Biochemist: The target is a bacterial HTH cro/C1-type domain-containing protein. Its site consists of helices and a loop in the C-terminal half of this sequence: MEQNKNIYADARKKAGMTQAKASALMDTISEDRLARIEKDKVNVTPEDILEMAAAYKRPDLCNYYCAHECAIGKQEVPALKISQLSDIVLNMLASLNAMDEKKNRLIEITADGKITDDEIEDFAKIQSQLDRISILVDTLKLWVNQTLANGEINQEKYKEILAQLNK

The starting minibinder is: GDRQDFLARFLRSIRRSRRDFEDDFIVFLIRLIRLFSRFLKAIRSGDLTPEAFDDFFDELREVFEDALDAFERYIQ

The two are predicted to dock like this:
């Protein structure tokens, strides 16, 4: 563990809760179990994470667990870090403009489903840019989820508009 | 121009004014996520053509223009 303190303890404290208050909001995590989790004495489960994320209004704890604690997720799930919305959107636009500058090469490489030896380096560079865009999209989704959890966007209004745009 | 400065100001201030144009802000977020998700899907499936690139950038411009128009209505 490279962290100097437990993220779940930090999340509880930032939510303004004692261990007693937090465990009272959780169906499956007793106060004693929560104390052991925060002292790294027991392994967390996905179910523990779901309850803590909901109680502390921290959906980013789910990504943290998947990216850092889960053996499968360490290999498959990129770690996300929430930043300001303006930074996320501007980085998305910057990555897209860089992709646009290479669009003819991207189309050429993907056209026949085969990657020739002279295309391998360019394909790797394009794949790296696609990974970056994918992470930025996921970060924007996480930003939205956090903002909904904080009550800074009305959840019912969000659902109404989403339903209208799906028609 | 002044549109680029307006866009930067819009992005920095949306959390401060979100209640006053919340509907348009939510539409902007959903459209942006969907547009980029469709773009990634098209590349991964090999369905990307020069026309698809142009259509994607046209739609991106519309997403930002609609958001800017909403913000301009708000500040009047």
């Amino acid at each position: 563990m490279e962290q100097n303190k437990n993220i779940y303890a930090d999340a509880r404290k930032k939510a303004g809760m004692t261990q007693a208050k937090a465990s009272a909001l959780m169906d499956t995590i007793s106060e004693d179990r929560l104390a052991r989790i925060e002292k790294d004495k027991v392994n967390v489960t996905p179910e523990d994470i779901l309850e803590m994320a909901a109680a502390y209004k921290r959906p980013d704890l789910c990504n943290y667990y998947c990216a850092h604690e889960c053996a499968i997720g360490k290999q498959e799930v990129p770690a996300l870090k929430i930043s300001q919305l303006s930074d996320i959107v501007l980085n998305m636009l910057a990555s897209l403009n860089a992709m646009d500058e290479k669009k003819n090469r991207l189309i050429e490489i993907t056209a026949d489903g085969k990657i020739t030896d002279d295309e391998i380096e360019d394909f790797a560079k394009i794949q790296s840019q696609l990974d970056r865009i994918s992470i930025l999209v996921d970060t924007l989704k996480l930003w939205v989820n956090q903002t909904l959890a904080n009550g800074e966007i009305n959840q019912e209004k969000y659902k109404e508009i989403l339903a209208q745009l799906n028609k | 121009g002044d549109r680029q400065d307006f866009l930067a100001r819009f992005l920095r201030s949306i959390r401060r004014s979100r209640r006053d144009f919340e509907d348009d802000f939510i539409v902007f977020l959903i459209r942006l996520i969907r547009l980029f998700s469709r773009f990634l899907k098209a590349i991964r499936s090999g369905d990307l053509t020069p026309e698809a690139f142009d259509d994607f950038f046209d739609e991106l411009r519309e997403v930002f223009e609609d958001a800017l128009d909403a913000f301009e209505r708000y500040i009047q």

Structural biologist: The binder meets that site with two helices. It has 76 residues, so every higher residue number belongs to the target. All structures and effects here are predicted, and none is measured.

Biochemist: Gain, loss or no change from Glu22Val with Leu29Phe?

Structural biologist: A large predicted loss. In the first helix, Val22 gives up a hydrogen bond to the target's Asn154 backbone. Phe29 keeps leucine's contacts and adds Ile153, but the binder's Phe25 loses Leu85, Trp143 and Ile153. The new ring may crowd its neighbour, though either replacement could be responsible.

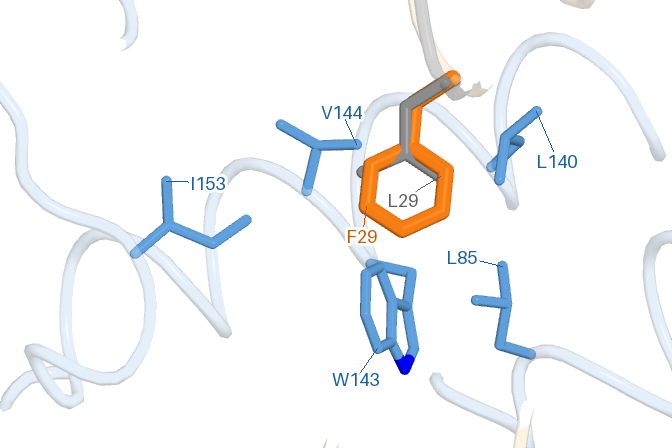
Leu29Phe, with the old side chain gray, the new one orange, and target Leu85, Leu140, Trp143, Val144 and Ile153 blue. Throughout, dashed lines are the polar contacts of just the one model drawn; a bond that most other predictions lack is treated as absent in the text.

Biochemist: Is Ile26Val with Arg34Ile enhancing, neutral or detrimental for affinity?

Structural biologist: Neutral, as modelled, so the parent sequence stays. The shorter Val26 retains target Tyr158 and Ile161 but loses Ile153 and Lys157. Ile34 cannot make arginine's hydrogen bonds to Asn166 and the Leu165 backbone. New packing between the binder's Arg31 and Leu165 may compensate.

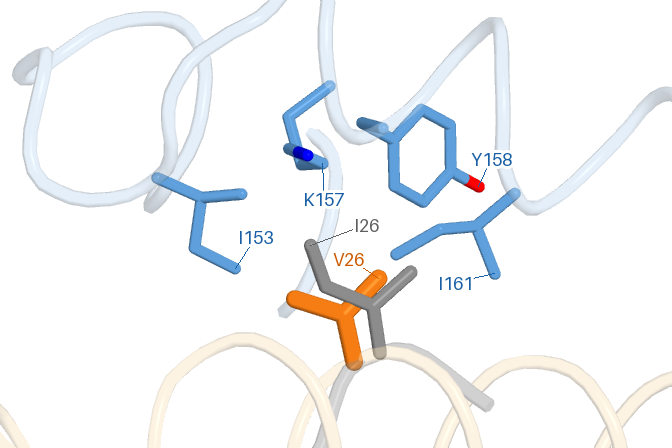
Ile26Val beside target Ile153, Lys157, Tyr158 and Ile161.

Biochemist: Weaker or stronger with Arg18Ile?

Structural biologist: Neither, by prediction, and it is not kept. Arginine's packing and backbone hydrogen bond with target Glu152 disappear, perhaps offset by the binder's Glu22 settling against Lys157.

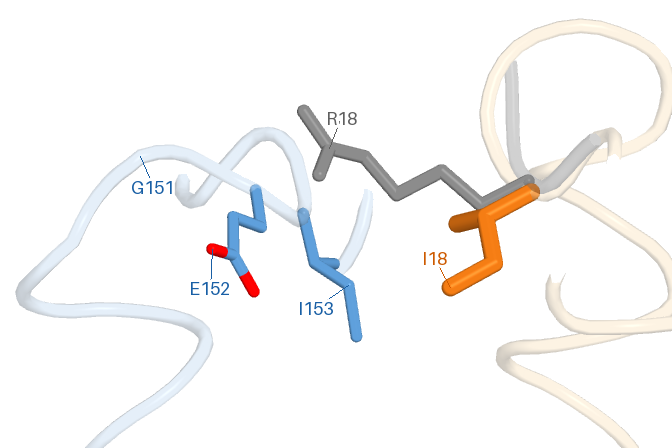
Arg18Ile near target Gly151, Glu152 and Ile153.

Biochemist: Would you expect Gln4Val to help the binder engage?

Structural biologist: Yes, it is predicted to help, and it enters the parent sequence. Neither side chain, early in the first helix, steadily touches the target, and the binder's Arg15 loses contact with Trp143. The contacts don't explain this gain.

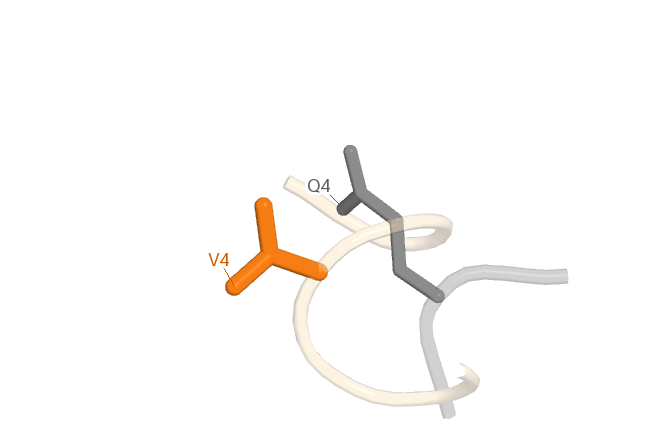
Gln4Val, with the old binder overlaid on the new pose and no target residue close enough to draw.

Biochemist: Could Phe39Gln cost the binder some grip?

Structural biologist: Yes, the modelled grip loosens. Phe39 lies against target Leu96 and Met99, whereas glutamine finds no lasting partner. The binder's Phe36 also loses Ile133, although Leu40 gains Leu130. A polar amide probably suits this hydrophobic patch poorly.

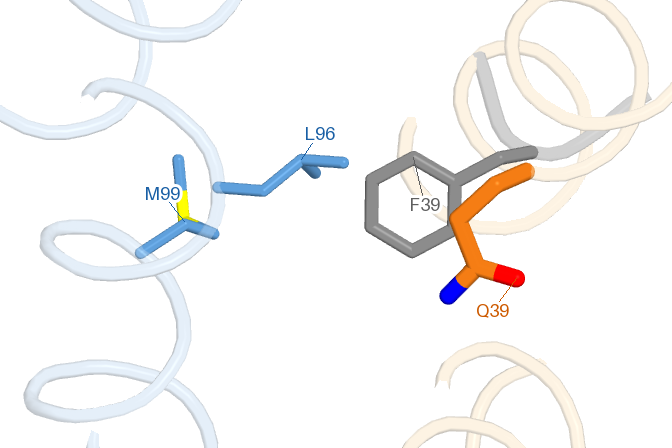
Phe39Gln beside target Leu96 and Met99.

Biochemist: Does Ile26Ala with Asp54Arg do anything to binding?

Structural biologist: Yes, predicted binding is far weaker, and the binder cannot be placed reliably. In the parent sequence, Ile26 nestles among target Ile153, Lys157, Tyr158 and Ile161, while Asp54 on the second helix forms a salt bridge with Lys103. Alanine could leave a cavity and arginine could repel the lysine, but their effects cannot be separated.

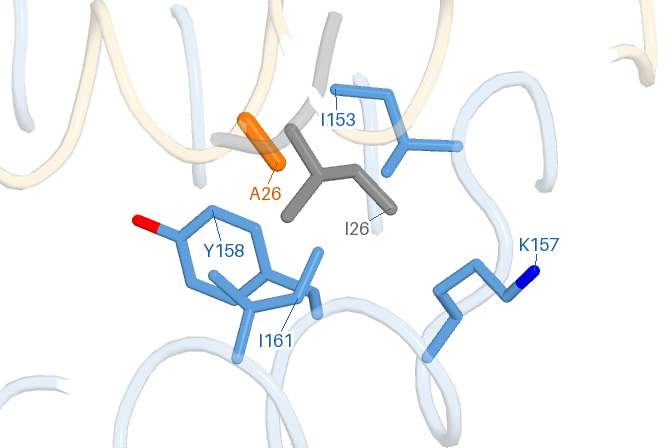
Ile26Ala with target Ile153, Lys157, Tyr158 and Ile161.

Biochemist: Gain, loss or no change from Ile43Val with Phe53Tyr?

Structural biologist: A predicted gain, and both carry forward. Val43 keeps target Leu130 but releases Leu106. Tyr53 keeps Lys103, picks up Leu106 and hydrogen-bonds to Asp100. Adding a hydroxyl while preserving the ring plausibly suits this partly polar surface, though neither replacement is tested alone.

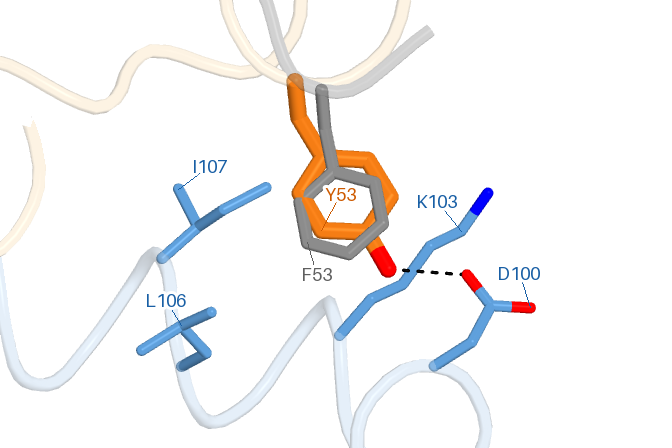
Phe53Tyr among target Asp100, Lys103, Leu106 and Ile107.

Biochemist: How would you classify the effect of Phe36Ile with Asp54Ala on affinity?

Structural biologist: Detrimental, as computed. Phe36 spans target Met92, Leu96, Ile133 and Val137, while isoleucine reaches only Met92 and Val137. Asp54 merely grazes Lys103 in this parent sequence, and alanine has no stable contact. Reduced hydrophobic coverage is a likely cause, but the lost charge may contribute.

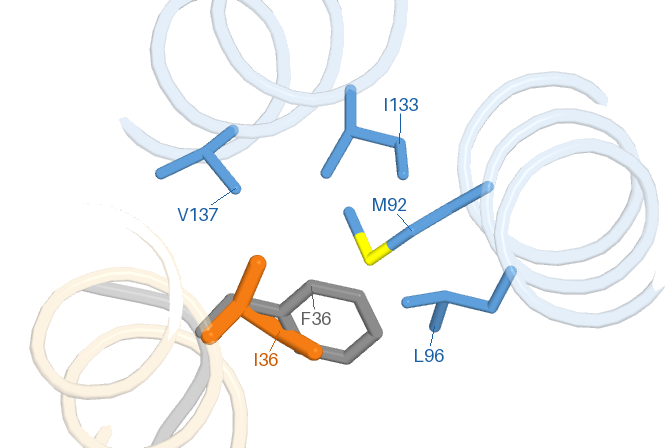
Phe36Ile among target Met92, Leu96, Ile133 and Val137.

Biochemist: Weaker or stronger with Arg3Ala and Ile33Met?

Structural biologist: Weaker, by prediction. Position 3 has no regular target partner either way. Met33 keeps isoleucine's contacts with Leu140 and Lys141 and adds Val144, so contacts alone don't account for the loss. Methionine's flexibility might carry a cost, as might removing Arg3.

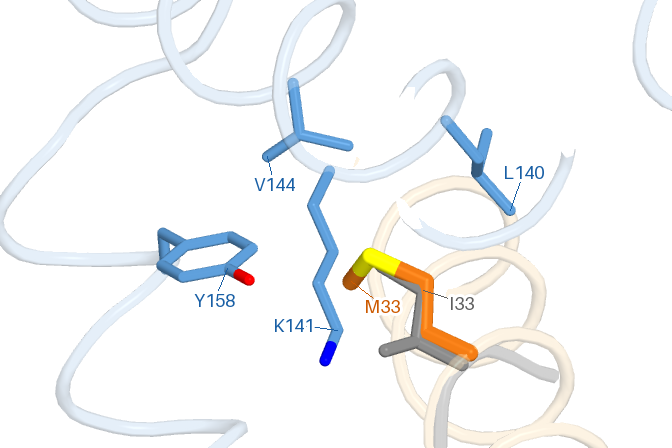
Ile33Met near target Leu140, Lys141, Val144 and Tyr158.

Biochemist: Should Ile33Leu with Tyr53Trp help engagement?

Structural biologist: No, the pair is expected to hinder it. Leu33 still meets target Leu140 and Lys141. Trp53 preserves the Asp100 hydrogen bond and extends its packing to Met99. Other contacts form nearby, although the binder's loop residue Leu48 loses Leu106. Either side chain's shape may fit less well, despite the broader contact.

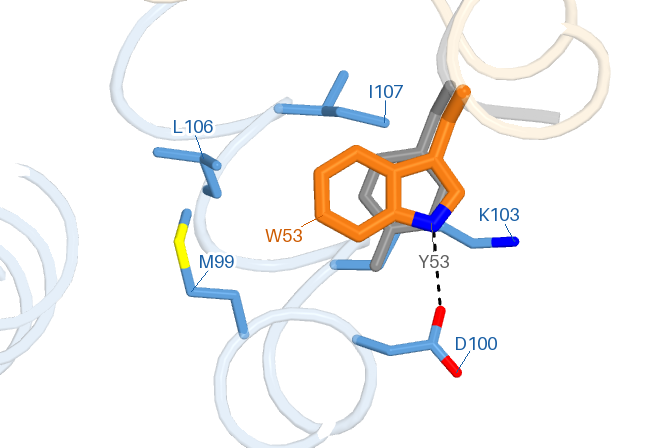
Tyr53Trp among target Met99, Asp100, Lys103, Leu106 and Ile107.

Biochemist: Could Arg15Glu with Val27Ile cost some grip?

Structural biologist: No, the predicted grip tightens, and both join the parent sequence. Arg15 has no persistent contact by now, whereas Glu15 rests against target Leu85 and Trp143, presumably through its methylene groups. Position 27 only brushes Ile161 and Leu165 either way. The binder's Arg18 and Leu60 gain packing with Glu152 and Leu93 respectively, while Leu29 loses Trp143. The credit belongs to the pair.

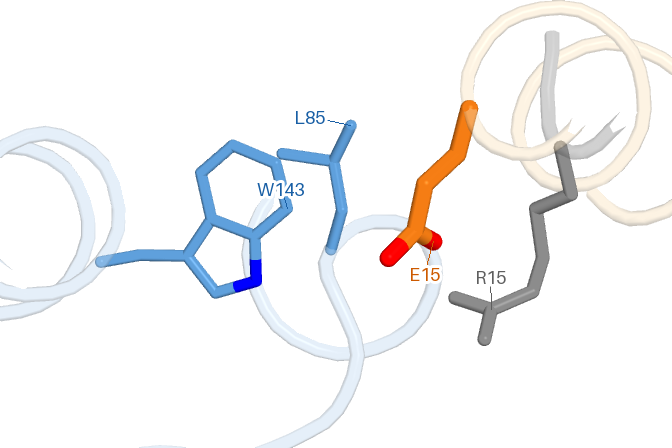
Arg15Glu beside target Leu85 and Trp143.

Biochemist: Does Asp23Glu with Phe57Leu affect binding at all?

Structural biologist: Not really, it is modelled as neutral and is not kept. Glu23 preserves the salt bridge to target Lys157 and the packing against Ile161, consistent with its unchanged charge. Leu57 only skims Leu96, which phenylalanine covers. New contacts, binder Phe39 with Leu130 and Tyr53 with Asp100, may compensate, although Tyr53 loses Ile107.

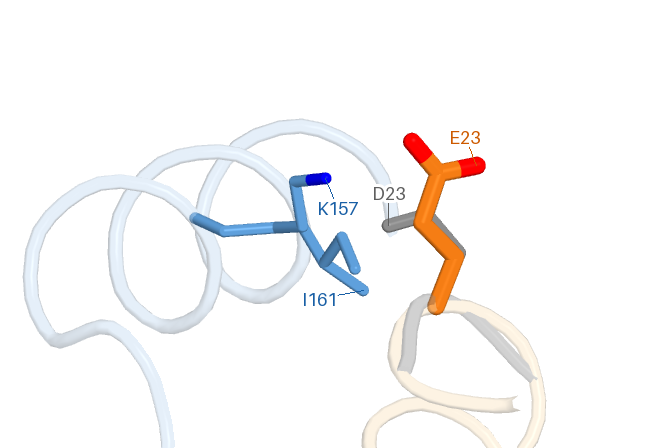
Asp23Glu beside target Lys157 and Ile161.

Biochemist: Gain, loss or no change from Phe21Gly?

Structural biologist: A computed loss. Neither residue holds a target contact, though the binder's Tyr53 loses Ile107. Glycine tends to destabilize helices, so it may loosen the first helix, which presents much of the interface.

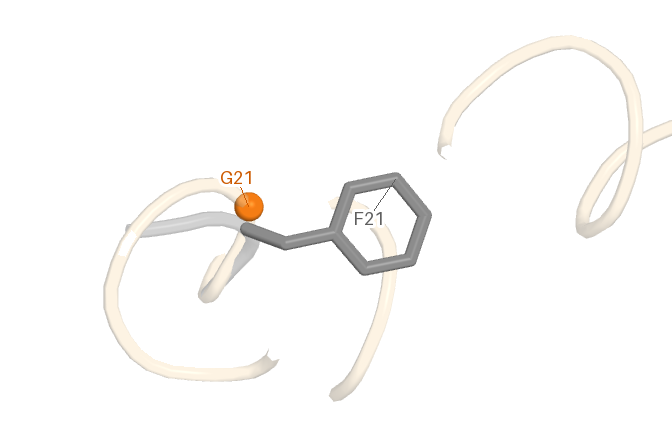
Phe21Gly, with no target residue near enough to draw.

Biochemist: Is Arg18Ile with Asp23Glu enhancing, neutral or detrimental?

Structural biologist: Detrimental, by prediction. Arg18 now has a salt bridge to target Glu152 as well as its backbone hydrogen bond, and isoleucine supplies neither. Glu23 keeps Ile161 but loses the Lys157 salt bridge. Each replacement appears in an earlier neutral variant, so their cost seems to depend on the surrounding sequence or on being combined.

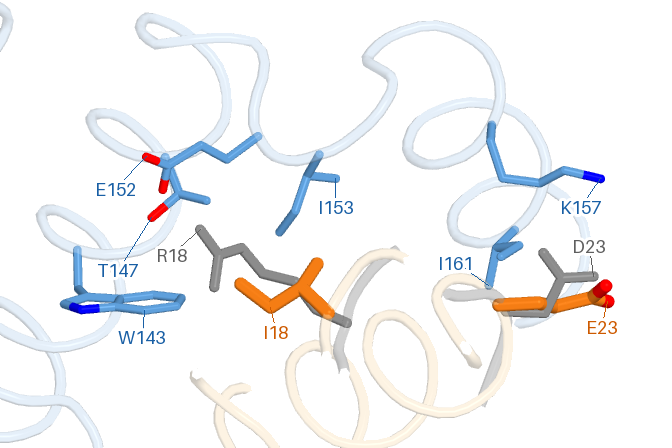
Arg18Ile and Asp23Glu with target Trp143, Thr147, Glu152, Ile153, Lys157 and Ile161.

Biochemist: Weaker or stronger with Arg12Asn and Pro50Ile?

Structural biologist: Neither, as modelled, so the parent sequence stands. Asn12 hydrogen-bonds to target Ser86, which arginine scarcely reaches, and Ile50 meets Ile107 as proline does. The new hydrogen bond may simply replace one with water.

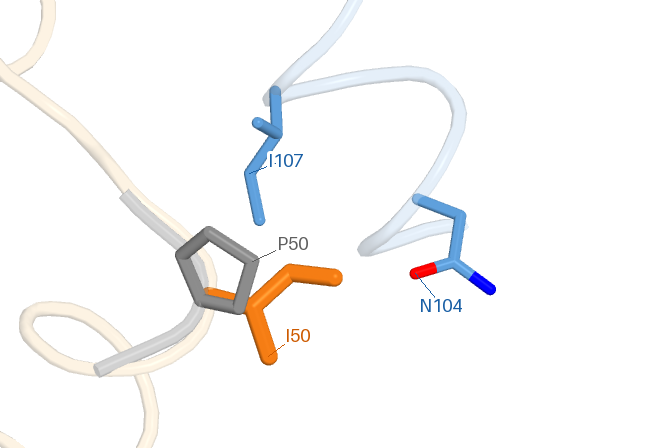
Pro50Ile near target Asn104 and Ile107.

Biochemist: Would you expect Ser37Asp with Lys41Arg to help?

Structural biologist: No, predicted engagement is about the same, and neither is kept. Asp37 turns serine's glancing contact with target Lys141 into a salt bridge, while position 41 remains without a steady partner. The cost of stripping water from the charges may cancel their attraction.

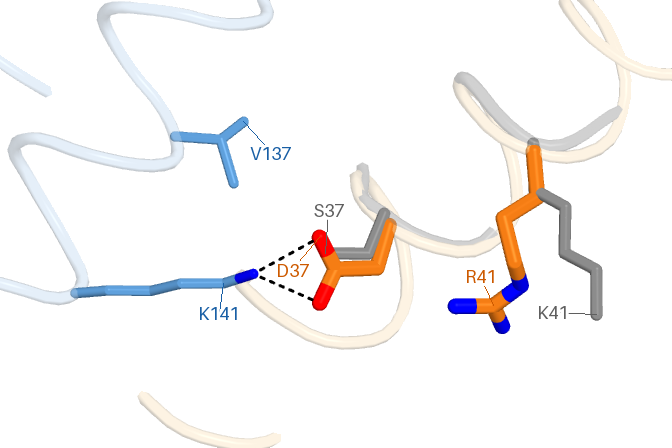
Ser37Asp and Lys41Arg with target Val137 and Lys141.

Biochemist: Which design is best overall?

Structural biologist: The one carrying Gln4Val, Arg15Glu, Val27Ile, Ile43Val and Phe53Tyr, which is predicted to be far better than the start and has a confidently modelled interface: GDRVDFLARFLRSIERSRRDFEDDFIIFLIRLIRLFSRFLKAVRSGDLTPEAYDDFFDELREVFEDALDAFERYIQ

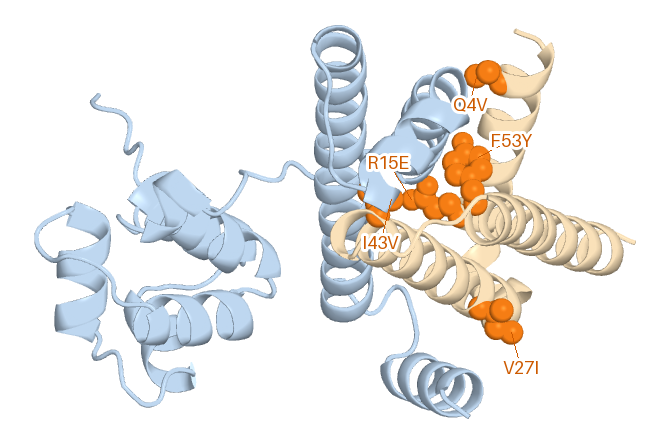
The whole final complex, with the target pale blue, the binder pale orange and side chains that differ from the start as orange spheres.

Biochemist: What does this target want from a binder?

Structural biologist: The predictions favor a long hydrophobic face. Binder Phe25, Ile26, Leu29 and Ile30 cover the region around target Trp143, Ile153 and Tyr158. Ile33 meets Leu140, the rings of Phe36 and Phe39 meet Leu96, and the second helix adds Phe56, Leu60 and Phe64.

Around that face, they favor matched polar groups: Arg18 for target Glu152, acids at 23 and 54 for Lys157 and Lys103, and Tyr53 for Asp100, together with Val43. Glu15 with Ile27 is also favored, as is Val4, for no evident reason.

They disfavor a polar residue at 39 and glycine at 21. With less certainty, since these come from paired replacements, avoid alanine at 26, a smaller side chain at 36, bigger ones at 29 or 53, replacing Glu22 or Ile33, and a positive charge at 54. An extra hydrogen bond or salt bridge does not necessarily improve predicted binding.